The target is a serine protease from Porphyromonas.

Target sequence: MTQKENSLRKTNRELFISSDDEPTASRGKVAFEDKDEKYVSAEFVAYPRTEVKKAKSTPRAIIPKNRPSMEAVIGEDERELVIPENFPFTAICALRIKTRTGATYIGTGYFVSPRVILTAGHCVYIHSAGGWAEAVEVSPARNGKDAPFGSVIAKKFYALDAWKKRQDSNSDFGIIVLPEDCPLGTRTGHFECKTLRLNADYKKHLLHISGYPGDKGGKQQWYMSGMGECQGRLLKYDIDTMGGQSGSPVWICVDGQYHAVGVHTMGNPNMGNFATRINRTIMKIVESIKKANP

Starting minibinder: MKLKYKKYPKAKNKKELDKRTDAVLELIESGLDADDIIEFAKSNPGYTYEIDGNILLIFFDGQLIVEVKYNPKTKKVYNYDAVEYD

A model of the two together, with the target as the first chain:
């Protein structure tokens, strides 16, 4: 009661923030060299593997991510290689993320309009590496050495305020905006976002994921599908993913159309695989940014 | 994982009930905590609430519309779901 009376509560319009509010001190050109294709995933920076707390550190809870039984998942990799010649795979982008500290990480993103790409918050704002990314190289439909739509350097990002301020995993969501003269989403196609009302509605749909995992070099698109559920602001699923797939679309097929329902953020052998769910608030943010960046 | 649904009468006006449900979902999805949701229910006609441990139940016109799971110490919402109707 007193806290609510005395605190100046922010409105919903202050839930997302722009990288333009914190411009880089360096105005120099950012380059991505071929040898900078390191395969370290932004996911492992945002969600580093740590020692299990001594309570409940029994092999049962931890071992699924570190046990030989995970060998069946690795040895029976059910991910399918994608040759990204057709939508929706053409709308999915390999990302190289240059931090303001000079490190380079990889991730995934996807078009939702000609110039707007959704990704994980930790792909555009990295707390341990200087905050906002310095630049992101976006390569739609990358296939090994081939980038059939070329590559574009983006320097305009958005993230949720809760992600920046608290590293809140429920707010791990980011947006990349391409330069005005680079509306690549027109050529690649783009997803339409969709939110469902009930957990039961999510459970009725096969969830599809495709992205650029680091264990496959970050240059090849890999697809998987599986069932999942809504857990508040997150989607949880049993789809096996690896680092570098952070930012991948989670989509459903409805009446022959592909609808993005989430942004993959974390694979955790002990806890499961998670996406930020595209909810009503996120849809309003995305629509606002799409209107501002046609 | 699974919330147990209490059986409720069929909603008299599904469109209105959906609208009232969506208003609560929007508050939760904007990042508001359980105390904020309770204040909304107290301030808006037709809404009531009940607390059962770490579960906050939101009603409209006596019909359960949203179940919210929250941390009683921090008031942070960590899960929620709307009630399914026929």
């Amino acid at each position: 009661m007193t806290q609510k009376e005395n605190s100046l509560r922010k409105t919903n319009r202050e839930l997302f923030i722009s990288s333009d509010d914190e411009p880089t001190a360096s105005r120099g050109k950012v380059a991505f060299e071929d040898k900078d294709e390191k395969y370290v995933s932004a996911e492992f920076v945002a969600y580093p593997r740590t020692e299990v707390k001594k309570a409940k550190s029994t092999p049962r809870a931890i071992i699924p991510k570190n046990r030989p039984s995970m060998e069946a998942v690795i040895g029976e990799d059910e991910r399918e290689l994608v040759i990204p010649e057709n939508f929706p795979f053409t709308a999915i982008c390999a990302l190289r993320i240059k931090t303001r500290t000079g490190a380079t990480y990889i991730g995934t993103g996807y078009f939702v309009s000609p110039r707007v790409i959704l990704t994980a918050g930790h792909c555009v704002y990295i707390h341990s590496a200087g905050g906002w990314a310095e630049a992101v190289e976006v390569s739609p439909a990358r296939n090994g050495k081939d980038a059939p739509f070329g590559s574009v350097i983006a320097k305009k990002f958005y993230a949720l305020d809760a992600w920046k301020k608290r590293q809140d995993s429920n707010s791990d969501f980011g947006i990349i905006v391409l330069p005005e003269d680079c509306p690549l989403g027109t050529r690649t196609g783009h997803f339409e976002c969709k939110t469902l009302r009930l957990n039961a509605d999510y459970k009725k749909h096969l969830l599809h994921i495709s992205g650029y995992p680091g264990d496959k070099g970050g240059k090849q698109q890999w697809y998987m599908s599986g069932m999942g559920e809504c857990q508040g602001r997150l989607l949880k699923y049993d789809i096996d993913t690896m680092g570098g797939q952070s930012g991948s679309p989670v989509w459903i097929c409805v009446d022959g159309q592909y609808h993005a329902v989430g942004v993959h953020t974390m694979g955790n052998p002990n806890m499961g695989n998670f996406a930020t769910r595209i909810n009503r608030t996120i849809m309003k943010i995305v629509e606002s940014i799409k209107k501002a960046n046609p | 994982m699974k919330l147990k649904y209490k059986k409720y009468p069929k909603a008299k006006n599904k469109k209105e009930l959906d609208k009232r449900t969506d208003a609560v979902l929007e508050l939760i999805e904007s990042g508001l905590d359980a105390d904020d949701i309770i204040e909304f229910a107290k301030s808006n006609p037709g809404y009531t609430y009940e607390i059962d441990g770490n579960i906050l139940l939101i009603f409209f016109d006596g019909q359960l519309i949203v179940e919210v799971k929250y941390n009683p110490k921090t008031k942070k919402v960590y899960n929620y779901d709307a009630v399914e109707y026929d």

All the structures and binding outcomes described here come from computation, and none has been measured.

The first variant changes Leu25 to His and Ser30 to Ile, both in the binder's first helix. Leu25 grazes target Arg197 and Arg280, and Ser30 grazes target Asn12 and Thr281. The pair is predicted to boost binding greatly, and this variant becomes the template for further mutations. His25 has no lasting contact and Ile30 keeps serine's light ones, but the whole binder shifts. Its Glu29 trades a salt bridge with target Arg277 for hydrogen bonds to target Arg233 and Thr281, while its Asp18 and Asp22 let go of target Arg197. The new seating may explain the gain, though neither mutation can be credited alone.

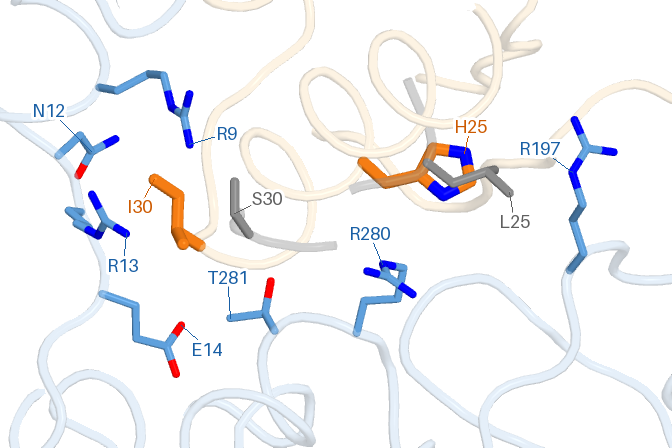
Leu25 to His and Ser30 to Ile, with old side chains in gray, new ones in orange, and target residues including Asn12, Arg197, Arg280 and Thr281 in blue. Each close-up shows one of several predicted models, with close polar atoms joined by dashes; only those that persist from model to model count as bonds in the text.

Next come Ile28 to Asp in the first helix and Tyr47 to Trp in the first strand. Ile28 brushes target Arg233, while Tyr47 has no regular partner on the target. This variant is a far poorer predicted binder and cannot be placed reliably. Swapping a hydrophobic side chain for aspartate, which is charged and a poor helix former, may unsettle the helix, or the bulky tryptophan may disturb the fold.

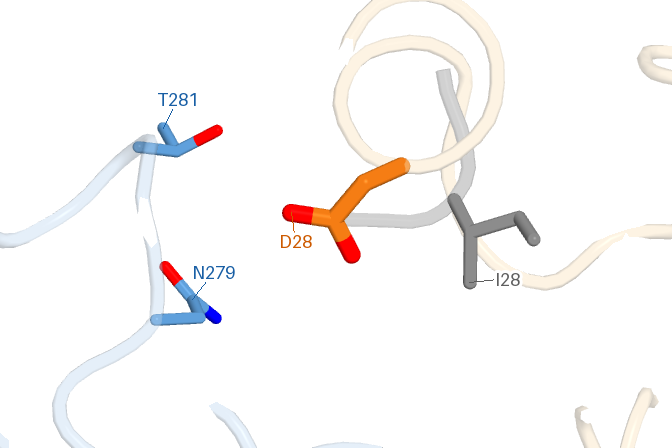
Ile28 to Asp, overlaid on the template's pose, near target Asn279 and Thr281.

Ala23 to Glu, in the first helix, and Asp86 to Glu, at the binder's C-terminus, alter two residues with no sustained target contact. The result is expected to be a stronger binder and becomes the template. Neither glutamate engages the target, and binder Tyr85 loses a hydrogen bond to target Arg197, so the contacts do not explain the gain.

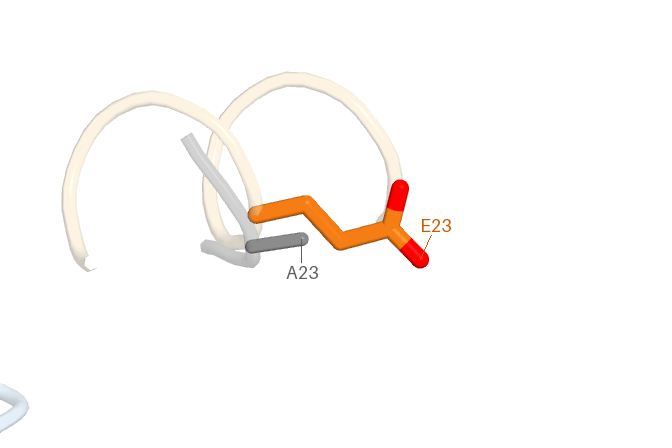
Ala23 to Glu, with no target residue near enough to draw.

Four mutations arrive together: Asp22 to Glu and Glu29 to Asn in the first helix, Gly31 to His in the following loop, and Ala82 to Leu in the fourth strand. Asp22 forms a salt bridge with target Arg280, and Glu29 lies against target Asn279 while hydrogen bonding to target Thr281 and Arg233. Gly31 skims target Arg233, and Ala82 skims target Arg197 and Leu198. The set is predicted to be very damaging, leaving no trustworthy pose. Asparagine may be too short to replace Glu29, though any of the four could contribute.

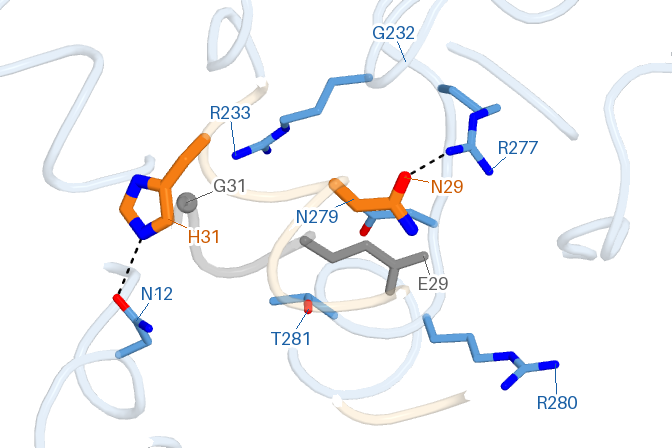
Glu29 to Asn and Gly31 to His, with target residues including Arg233, Asn279 and Thr281.

Lys76 to Asp reverses a loop charge that just reaches target Asn170, while Tyr78 to Phe removes a hydroxyl from a fourth-strand residue lightly touching target Gln231 and Gly232. Both are predicted to be tolerated, with binding about the same, and the template stays. Phe78 keeps the light contacts and Asp76 has no stable ones, suggesting that neither the hydroxyl nor the lysine adds much.

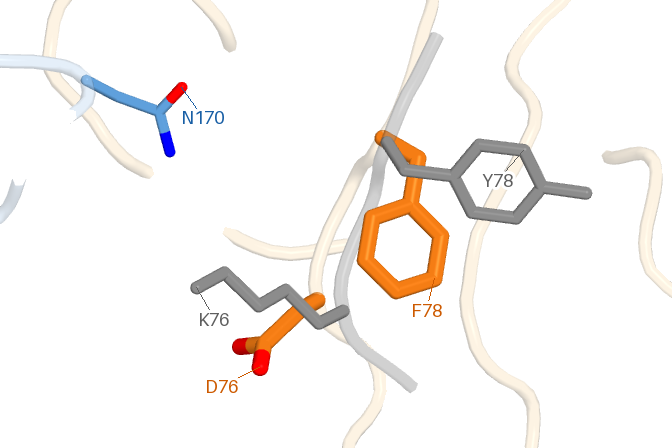
Lys76 to Asp and Tyr78 to Phe, shown with target Asn170.

Another variant pairs Leu32 to Gln with Asp81 to Glu. Leu32, in a loop, rests against target Leu8, and Asp81, in the fourth strand, sits against target Asn199 and hydrogen bonds to its backbone. The mutations are predicted to diminish binding sharply, and no dependable pose emerges. Glutamine may spoil a hydrophobic contact, or glutamate's extra carbon may misalign the hydrogen bond.

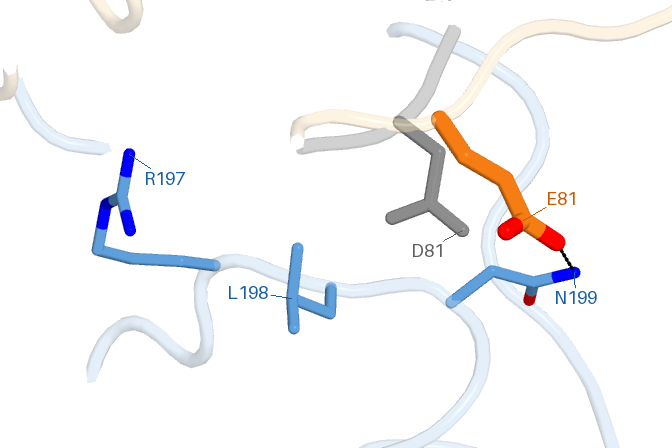
Asp81 to Glu beside target Arg197, Leu198 and Asn199.

Back in the first helix, Thr21 to Ile accompanies Glu26 to Gln. Thr21 brushes target Arg197, and Glu26 forms a salt bridge with target Lys284. This variant is expected to be a weaker binder. Ile21 keeps the faint contact, but Gln26 only grazes target Lys10, Leu15, Thr281 and Lys284. Losing the salt bridge is the likely cause, since glutamine has glutamate's shape without its charge.

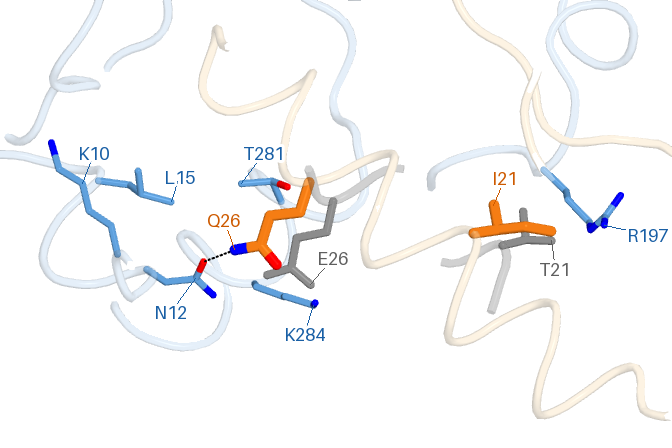
Thr21 to Ile and Glu26 to Gln, with target residues including Lys10, Arg197 and Lys284.

The next set is Ile28 to Val in the first helix, Glu50 to Lys and Leu64 to Met in the first and third strands, and Glu84 to Lys in the tail. Ile28 skims target Arg233, Glu84 leans on target Leu198, and the other two lack persistent target contacts. The combination is a better predicted binder, and all four mutations enter the template. Val28 and Lys84 keep the same partners, and Lys84 also lies near target Lys204, a like charge. These contacts offer no clear reason for the improvement.

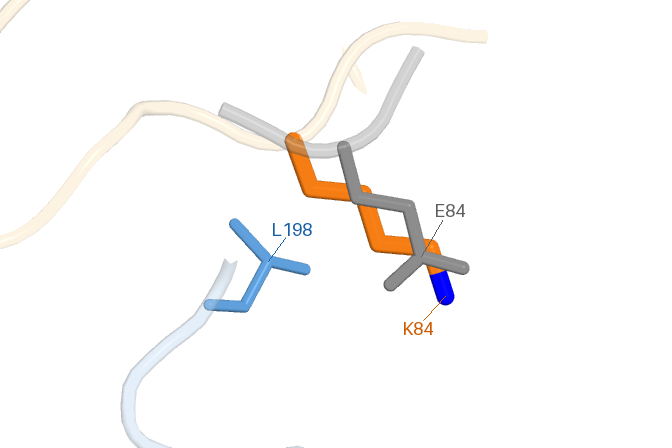
Glu84 to Lys next to target Leu198.

Arg20 to Phe and Glu29 to Asp in the first helix are then combined with Asn44 to Gln in a loop and Tyr80 to Val in the fourth strand. Arg20 and Asn44 have no regular target partners, whereas Glu29 hydrogen bonds to target Thr281. Tyr80 rests on target Gly232 and hydrogen bonds to target Arg277 and, through its backbone, to target Asn199. A much weaker binder is expected, and its placement is uncertain. Aspartate may fall short of Glu29's partners despite keeping the charge, and valine lacks tyrosine's ring and hydroxyl.

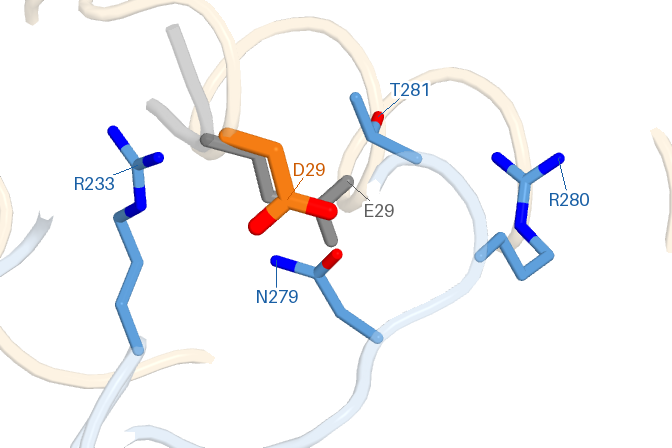
Glu29 to Asp among target Arg233, Asn279, Arg280 and Thr281.

Tyr80 to Leu and Ala82 to Glu both fall in the fourth strand, where Tyr80 meets target Asn199, Gly232 and Arg277, and Ala82 just reaches target Arg197 and Leu198. This pair is predicted to be highly damaging, with no reliable pose. Leucine, like valine, cannot supply an aromatic ring or a side-chain hydrogen bond, though the larger residue at position 82 could also be responsible.

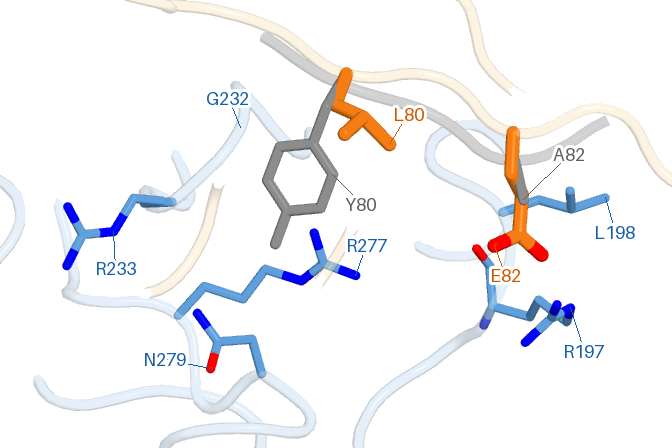
Tyr80 to Leu and Ala82 to Glu, overlaid on the template's pose, with target residues including Arg197, Leu198, Gly232 and Arg277.

In the same strand, Tyr78 to Ser comes with Asn79 to Asp. Tyr78 only brushes target Gln231 and Gly232, while Asn79 presses against target Gln231 and hydrogen bonds to target Asn199 and the backbone of target Gly232. The variant is a much poorer predicted binder, and its pose is unresolved. Aspartate's side chain cannot donate hydrogen bonds as asparagine's does, and serine may support the strand less well than an aromatic residue.

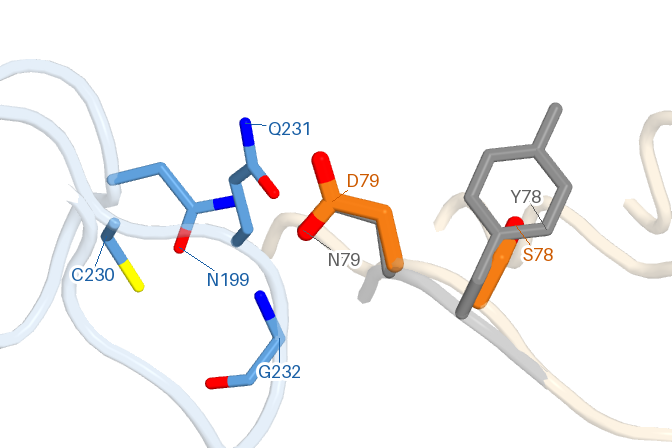
Tyr78 to Ser and Asn79 to Asp, overlaid on the template's pose, near target Asn199, Cys230, Gln231 and Gly232.

Glu29 to Leu is tried with Phe40 to Tyr. Glu29 bonds to both the side chain and backbone of target Thr281, and Phe40, in the second helix, lies against target Lys4. Together they are predicted to diminish binding greatly, and the binder finds no convincing position. Leucine's inability to make those hydrogen bonds is a plausible cause, although the added hydroxyl at position 40 is not tested separately.

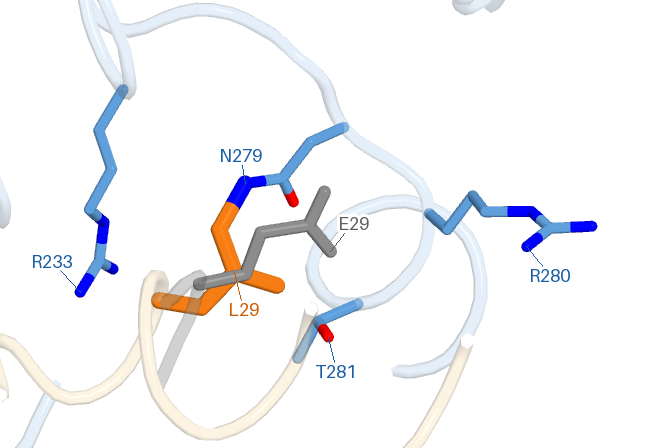
Glu29 to Leu with target Arg233, Asn279, Arg280 and Thr281.

Ile30 to Ser restores a starting residue, and Lys84 to Ala shortens a tail side chain. In the current template, Ile30 nestles against target Leu15, and Lys84 touches target Leu198 near target Lys204. This is expected to be a far weaker binder. Ser30 merely grazes target Lys10 and Leu15, while Ala84 still meets target Leu198. Elsewhere, binder Asn79 loses its packing with target Gln231, and binder Ala82 settles against target Arg197. Lost hydrophobic contact at position 30 is the likelier cause, in keeping with the earlier gain when isoleucine arrived.

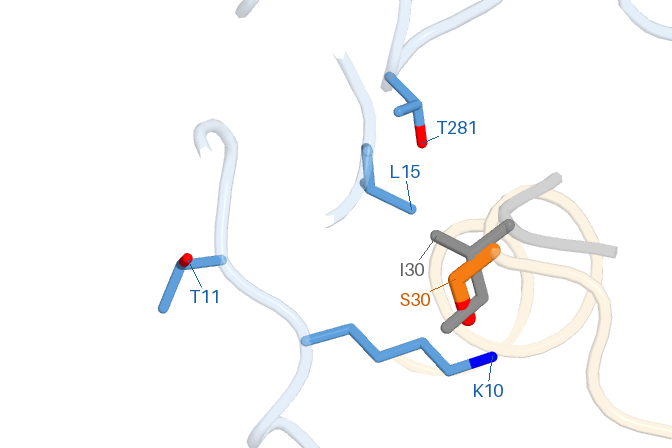
Ile30 to Ser near target Lys10, Thr11, Leu15 and Thr281.

Tyr78 to Met and Val83 to Leu alter two marginal contacts: Tyr78 with target Gln231 and Gly232, and Val83, in the tail, with target Leu198. The changes are predicted to be severely damaging, and no pose can be trusted. Such faint contacts do not explain the loss, though the fourth strand may need an aromatic ring at position 78.

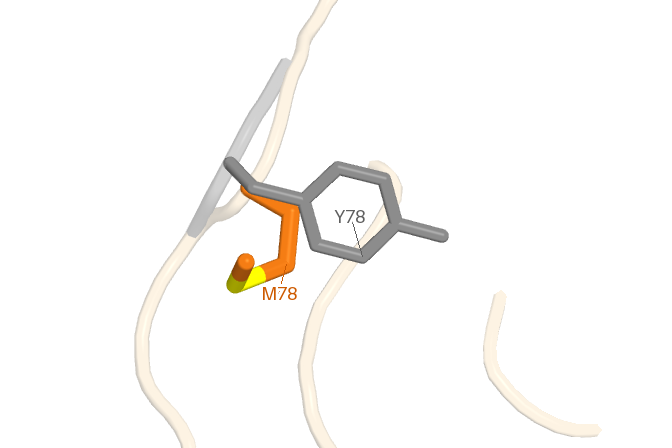
Tyr78 to Met, overlaid on the template's pose, with no target residue close enough to show.

Glu29 to Tyr is paired with Lys84 to Arg. Glu29 contacts target Arg233, Asn279 and Thr281, and Lys84 rests on target Leu198. The result is a far poorer predicted binder with no dependable placement. Since arginine keeps lysine's charge, suspicion falls mainly on the bulky tyrosine, which probably cannot reproduce glutamate's hydrogen bonds.

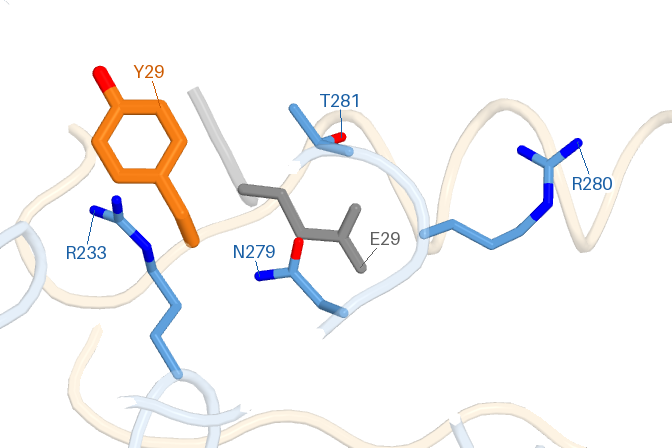
Glu29 to Tyr, overlaid on the template's pose, with target Arg233, Asn279, Arg280 and Thr281.

The best design overall carries Ala23 to Glu, Leu25 to His, Ile28 to Val, Ser30 to Ile, Glu50 to Lys, Leu64 to Met, Glu84 to Lys and Asp86 to Glu. It is expected to be a much stronger binder than the starting design, and its interface is modelled with confidence.

Final sequence: MKLKYKKYPKAKNKKELDKRTDEVHELVEIGLDADDIIEFAKSNPGYTYKIDGNILLIFFDGQMIVEVKYNPKTKKVYNYDAVKYE

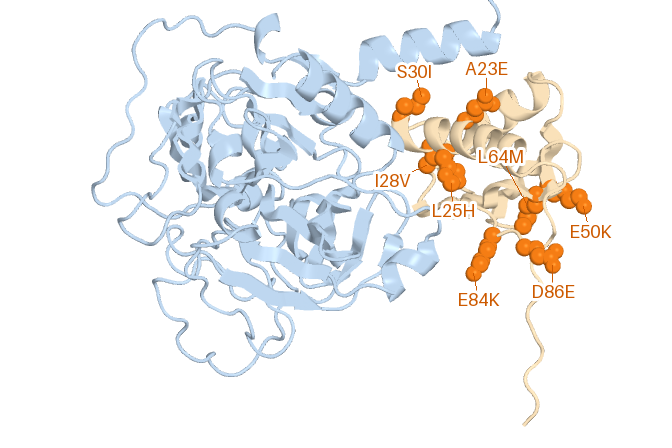
The final complex, with the target in pale blue, the binder in pale orange, and side chains that differ from the start as orange spheres.

The predictions favor a binder with an acidic first helix facing the target's basic residues. In the final model, binder Asp18 and Asp22 both pair with target Arg197, Asp22 also pairs with target Arg280, and Glu26 with target Lys284. Binder Glu29 appears to supply the reach and hydrogen bonding that suit target Thr281. Hydrophobic side chains add packing, with Ile30 against target Leu15 and Phe40 against target Lys4.

In the fourth strand, the predictions favor keeping Asn79, Tyr80 and Asp81, which together hydrogen bond to target Asn199, Gly232 and Arg277, flanked by an aromatic residue at position 78 and a small one at 82. They argue against replacing Glu29, even with aspartate, neutralizing Glu26, making position 30 small and polar, or removing the rings at 78 and 80. Because every variant carries several mutations, each of these preferences remains an inference.